# Mutating a minibinder against Diphthamide biosynthesis protein 3

A phenylalanine near the C-terminus of eukaryotic Diphthamide biosynthesis protein 3 stands out at the binding site, an aromatic ring among many glutamates and aspartates. This protein is the target, and the binder is a helical miniprotein of 83 residues.

Target sequence: MSFYDEIEIEDMIFDADQGILTYPCPCGDKFQIALDDLKDGEEVAVCPSCSLMIKVIFDPEDLEQFEES

Starting binder: PNPPPSPEEAAKIELLFRIAESARARLEAAIDAGVSPDSAEMRAIREKVRRMIARLERRERENPGYRRARELIEELRRLLARA

In silico complex, binder last:
């Protein structure tokens, strides 16, 4: 199974209340991945409605920028 | 004419700049510390900086008049020339 797209982390939207990053899906829902999962080395965000997947492009040190929001 | 950025778009722009400034600081610190230009550490830092330049250039194209991006791109390029 291939990725729908590869998205740089700075192009995603961070929801601080839920601790997740999101990106618009063509189906009308959003791709999602938890910040904690990114910290654990996960890189795949999945749309819960259509199951499309994107690869999140980031370096581990980039995640530090979300801890000061 | 481009629409004004939403709060979410503004947040993405600020994140991009924070990541790019961090990469700039890493490169400058490595140069100052005398890290070998041929080391894996320096190669990784330079590659990160090159990616950040490309991303900043993309944002400048999408948001004409984004002068802050151009200034940072020039600084990143000057540091790459020293490394």
């Amino acid at each position: 199974m291939s990725f729908y797209d590869e998205i740089e982390i700075e192009d995603m939207i961070f929801d601080a209340d839920q601790g997740i990053l999101t990106y618009p899906c063509p189906c009308g829902d959003k791709f999602q991945i938890a910040l904690d999962d990114l910290k654990d080395g996960e890189e795949v965000a999945v749309c819960p409605s259509c199951s499309l997947m994107i690869k999140v492009i980031f370096d581990p040190e980039d995640l530090e920028q979300f801890e000061e929001s | 004419p481009n629409p004004p950025p939403s709060p979410e778009e503004a947040a993405k722009i600020e994140l991009l700049f924070r990541i790019a400034e961090s990469a700039r600081a890493r490169l400058e610190a490595a140069i100052d510390a005398g890290v070998s230009p041929d080391s894996a550490e320096m190669r990784a830092i330079r590659e990160k900086v090159r990616r950040m330049i490309a991303r900043l250039e993309r944002r400048e194209r999408e948001n004409p008049g984004y002068r802050r991006a151009r200034e940072l791109i020039e600084e990143l390029r000057r540091l790459l020339a020293r490394a």

All structures here are predicted, and every change in binding is computed from them rather than measured.

At the start, the binder's first helix lays L15 against target E10, Q65 and that phenylalanine, F66. From the second helix, K48, R51, R55, R58 and R59 form salt bridges with the target's acidic residues. Each design mutates the best binder so far, called the current lead, and is compared with it.

1. What happens with I19->M in the first helix and R59->K in the second? The design outperforms the starting binder in silico and becomes the current lead. M19 keeps the isoleucine's contact with target D62 and also reaches target I9, while K59 preserves the salt bridge to target D11. Binder K12 loses a hydrogen bond to the backbone of target D11 but gains contact with target E10. The longer, more flexible methionine may fit better, though the mutations are not tested separately.

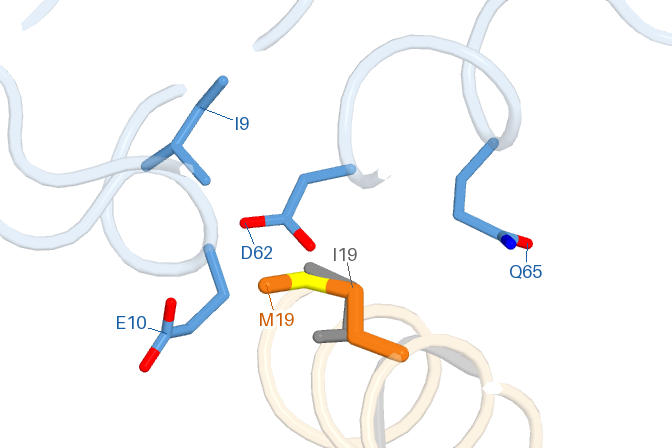
I19->M is shown with target I9, E10, D62 and Q65, with the old side chain gray, the new one orange and target residues blue. Dashes in these pictures mark polar contacts in a single prediction; some don't hold up in repeat predictions, and the text doesn't count them.

2. How do E8->R and L16->R, both in the binder's first helix, fare? Together they are computed to be highly unfavorable. In the current lead, binder E8 rests against target I13 and binder L16 against target E10, but the variant has no reliable placement. Extra positive charge is evidently not enough, even against an acidic target.

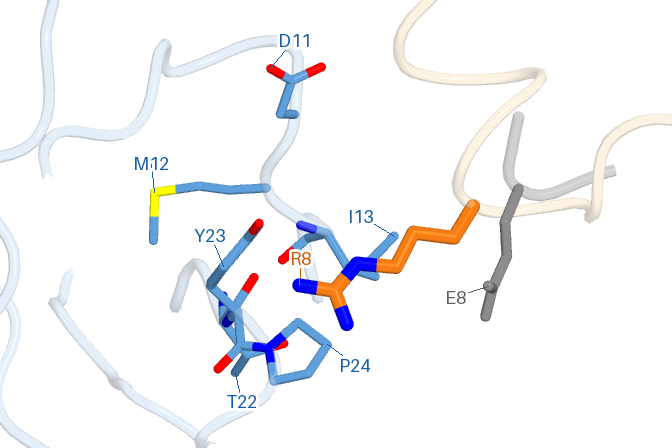
Binder E8->R is overlaid on the earlier pose, near target D11, M12 and I13.

3. What follows from E28->R in the first helix and K48->R in the second? This design is expected to be a stronger binder, and both mutations carry forward. Position 28 makes no lasting target contact before or after. K48 forms salt bridges with target D59, E61 and D62, whereas R48 lies against D59 and E61 and bridges to D62. Binder M19 also gains contact with target Q65 and F66, and binder R55 gains a bridge to D62. Arginine's broad head may seat the helix better, but a more positive overall charge could also contribute.

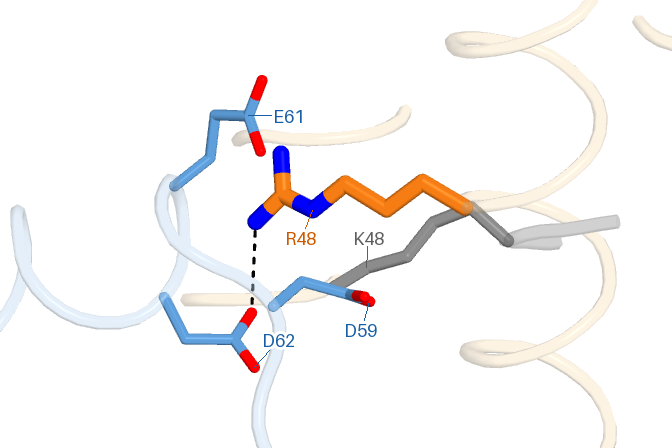
K48->R appears beside target D59, E61 and D62.

4. What does R55->F do in the second helix? It underperforms the current lead by a wide margin in silico. R55 pairs with target E10 and D62, linking the site's two acidic stretches. An uncharged ring cannot do this, which may be why no dependable complex is predicted.

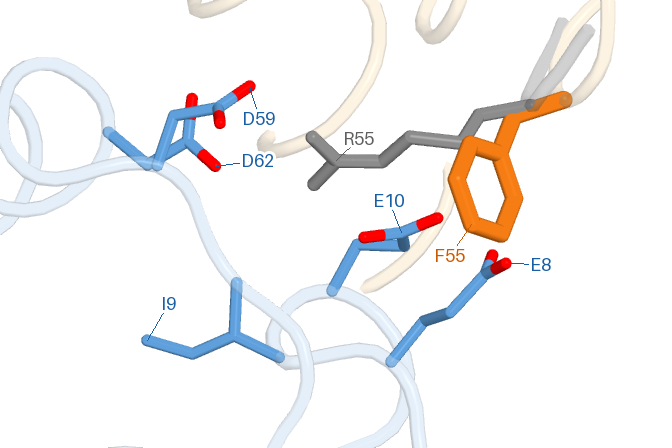
R55->F is superimposed on the earlier pose, with target E8, E10, D59 and D62.

5. How does the second helix respond to R48->F with R58->Y? The result is expected to be a much weaker binder. R48 sits against target D59, E61 and D62, and R58 bridges to target E8, E10 and D11. The variant docks differently, with F48 against target M1, E42, V44 and M53, and Y58 without a stable partner. Losing those salt bridges plausibly releases the binder from its original position.

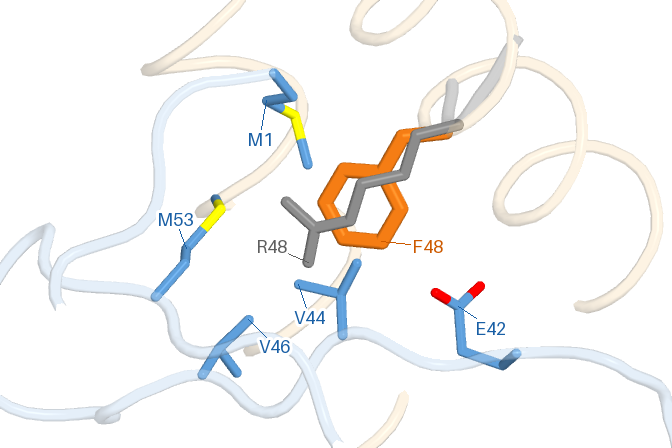
R48->F is shown near target M1, E42, V44 and M53, with the old binder laid onto the new pose.

6. What about R48->E alone? This mutation is computed to be strongly unfavorable, and the binder's position becomes uncertain. It puts a carboxylate where arginine faces target D59, E61 and D62, so repulsion is the likely cause.

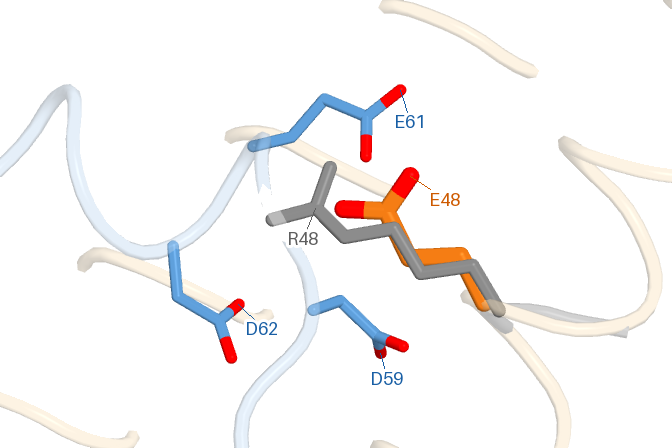
R48->E is overlaid on the earlier pose beside target D59, E61 and D62.

7. What comes of S22->R in the first helix and M52->Y in the second? The design underperforms in silico. S22 only grazes target E64 and Q65, and M52 only grazes target D62. R22 now forms a salt bridge with E64, and Y52 a hydrogen bond with D62. However, binder M19 loses target F66 and binder R48 loses its bridge to D62. The bulkier side chains may gain their contacts at the expense of more useful ones.

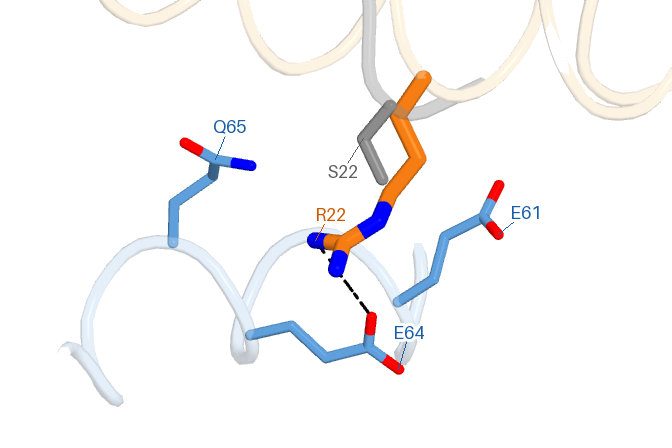
S22->R is drawn with target E61, E64 and Q65.

8. How does R55->G compare with the current lead? It is expected to be a far weaker binder, with no trustworthy docked position. Glycine removes the side chain that bridges to target E10 and D62, and it may also loosen the helix. Since both a large ring and no side chain fare poorly here, the missing arginine probably matters more than the size of its replacement.

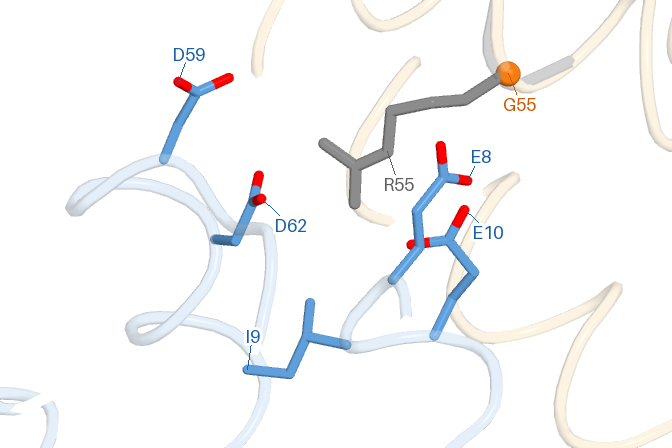
R55->G is placed on the earlier pose among target E8, E10, D59 and D62.

9. What is the effect of M19->R in the first helix? The mutation is computed to be very unfavorable. M19 nestles against target D62, Q65 and F66, whereas the arginine variant yields no convincing arrangement. Despite the nearby acids, this spot appears to suit a nonpolar side chain, perhaps because partly burying a charge is costly.

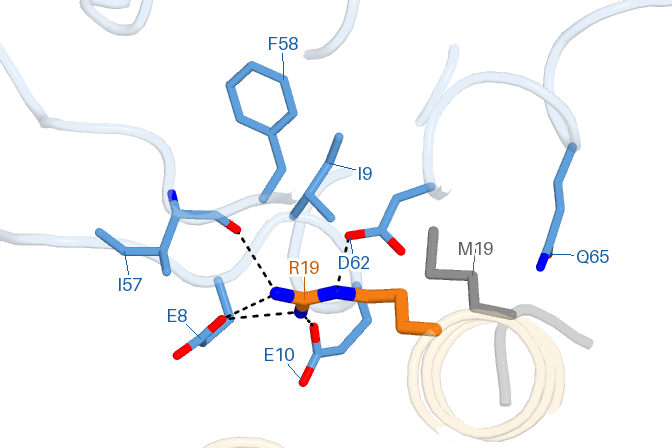
M19->R is shown with target I9, E10, F58, D62 and Q65.

10. How does R51->I in the second helix turn out? It heavily underperforms in silico, and the binder cannot be placed with confidence. R51 forms a salt bridge with target D59, which a short, nonpolar isoleucine cannot supply. That pairing may help hold the helix in position.

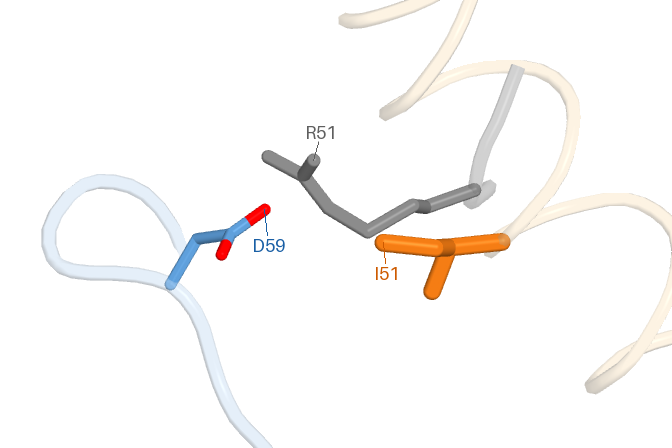
R51->I appears next to target D59.

11. What happens with R55->K? The design is expected to be a weaker binder, though the drop is smaller than with phenylalanine or glycine. Arginine bridges target E10 and D62, while lysine pairs with target E8 and E10. Despite some new packing from the first helix, binder M19 loses target F66 and binder R58 loses its bridge to target E8. Charge seems to do part of the job, with arginine's reach to D62 adding more.

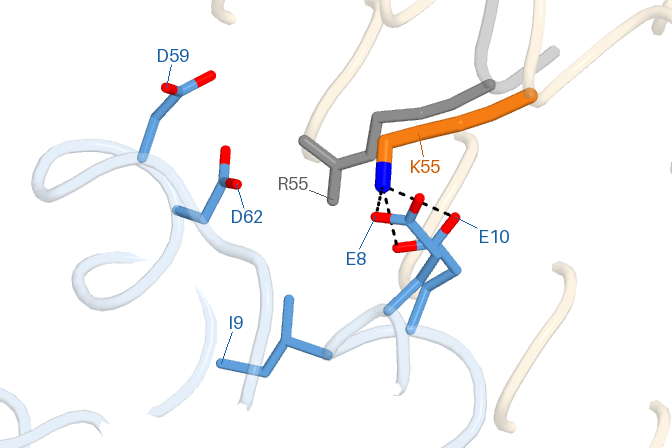
R55->K is drawn among target E8, E10, D59 and D62.

12. What does M52->Q change? It is computed to be unfavorable. M52 just brushes target D62, and Q52 has no consistent target contact. Elsewhere, binder R18 loses a hydrogen bond to target Q65, binder M19 leaves target F66, and target E8 pairs with binder R51 instead of R58. Methionine may help position its neighbors, since its own faint contact hardly explains the result.

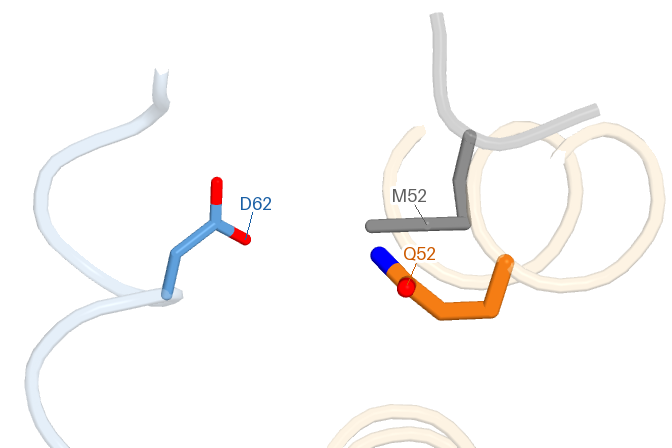
M52->Q is shown beside target D62.

13. How does L15->R in the first helix fare? It outperforms the current lead in silico and takes its place. Leucine touches target E10, Q65 and F66; arginine keeps Q65 and F66 and trades E10 for target F14. It forms no salt bridge, so the benefit may come from laying its long chain and flat, charged head against aromatic rings. The gain comes even though binder E62 now approaches the like-charged target D11 and binder R58 loses its bridge to target E8.

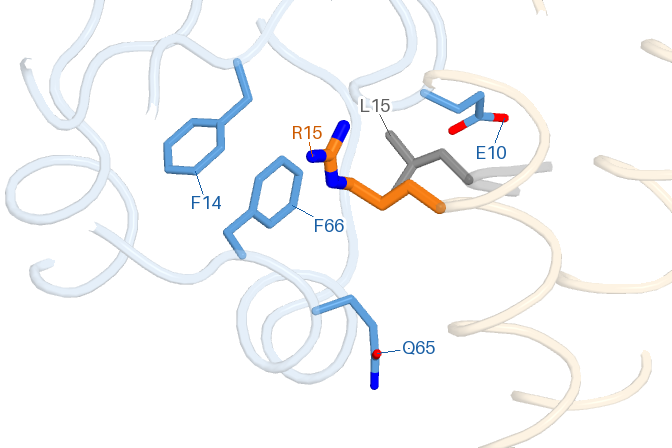
L15->R appears with target E10, F14, Q65 and F66.

14. What about R18->E, one turn along the same helix? A much weaker binder is expected. Both side chains lie against target Q65, so the contacts do not explain the loss. Longer-range repulsion from the acidic surface is one possibility.

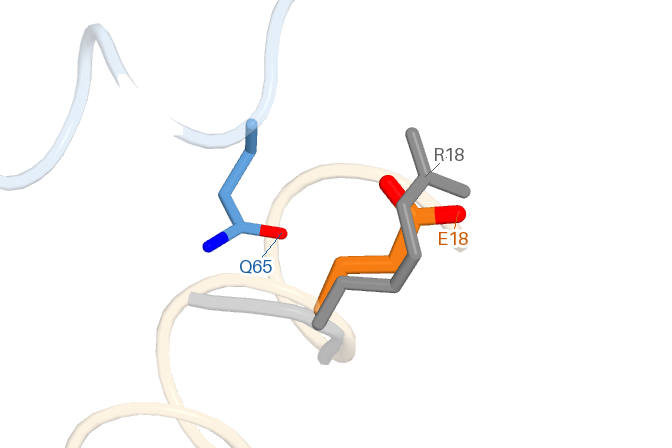
R18->E is drawn next to target Q65.

15. What results from R26->E in the first helix together with R48->K? The pair is computed to be highly unfavorable and leaves the binding mode unresolved. In the current lead, R26 bridges to target E61, and R48 to target D59, E61 and D62. Lysine at 48 is compatible with docking in the starting binder, which casts suspicion on E26 repelling E61, but neither mutation is isolated.

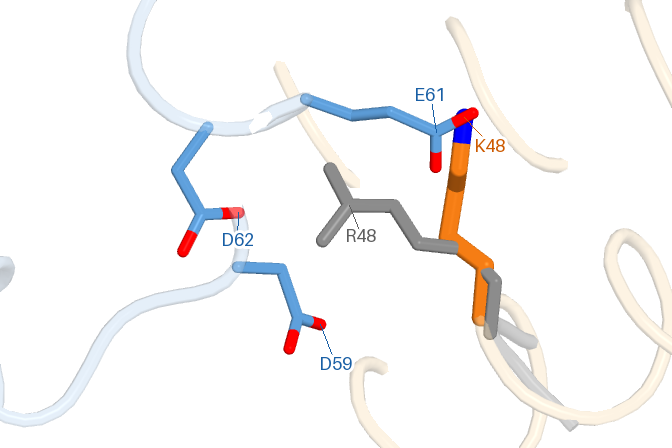
R48->K is superimposed on the earlier pose with target D59, E61 and D62.

16. How does R15->K compare? It underperforms sharply in silico, with no reliable placement on the target. R15 lies against target F14, Q65 and F66. Lysine keeps the charge, while the uncharged leucine supports docking in earlier designs, so shape and packing probably matter more here than charge alone.

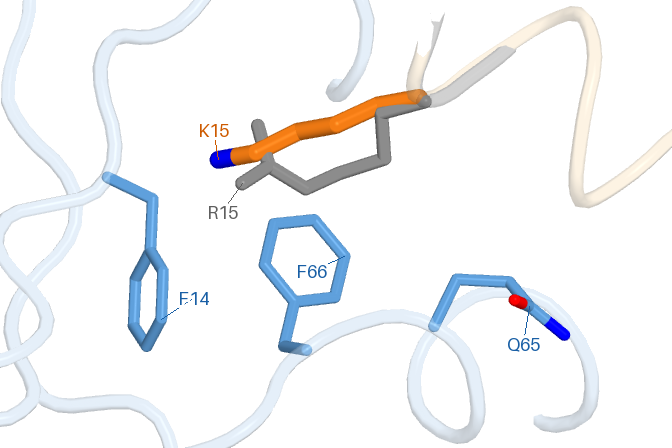
R15->K is overlaid on the earlier pose near target F14, Q65 and F66.

17. What do R26->Y and R55->K do together? The design is expected to be a far weaker binder, and its position is uncertain. R26 pairs with target E61, and R55 with target E10 and D62. R55->K alone is already unfavorable in design 11, and removing the charge at 26 may compound that loss.

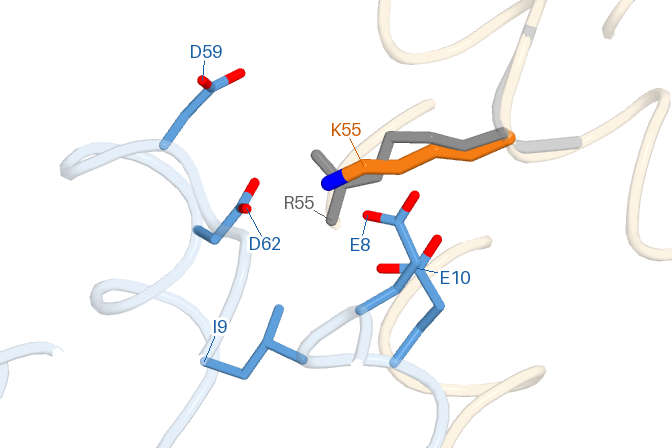
R55->K is laid onto the earlier pose among target E8, E10, D59 and D62.

The best binder overall is design 13, which carries L15->R, I19->M, E28->R, K48->R and R59->K. It far outperforms the starting binder in silico, and its interface is predicted with confidence.

Final binder: PNPPPSPEEAAKIERLFRMAESARARLRAAIDAGVSPDSAEMRAIRERVRRMIARLERKERENPGYRRARELIEELRRLLARA

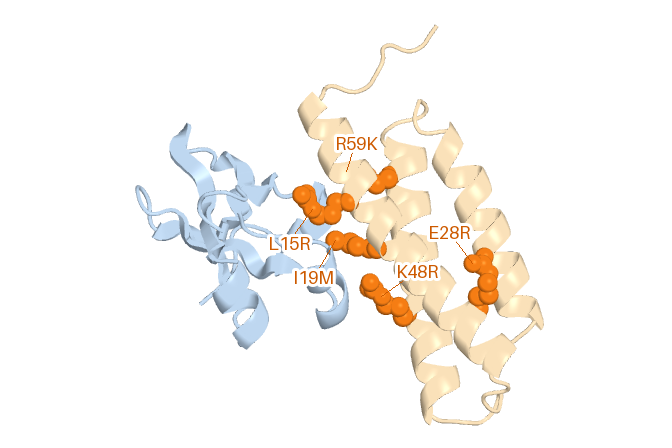
The whole final complex is shown with the target pale blue, the binder pale orange and side chains that differ from the start as orange spheres.

Against this target, the predictions favor a row of positive side chains along the binder's second helix. Arginine at 55 spans target E10 and D62, arginine at 48 meets target D59, E61 and D62, and arginine at 51 pairs with target D59. Binder R58 and K59 extend the row to target D11, and R26 reaches target E61 from the first helix, although these positions are only tested alongside other mutations.

Elsewhere on the first helix, the predictions favor close packing: arginine at 15 against target F14 and F66, arginine at 18 beside target Q65, and a nonpolar methionine at 19 against target D62, Q65 and F66. They also favor keeping methionine at binder position 52. They disfavor acidic or uncharged replacements for the interface arginines, lysine at 15 or 55, and arginine at 19. Positive charge is expected to help where the side chain carrying it also fits.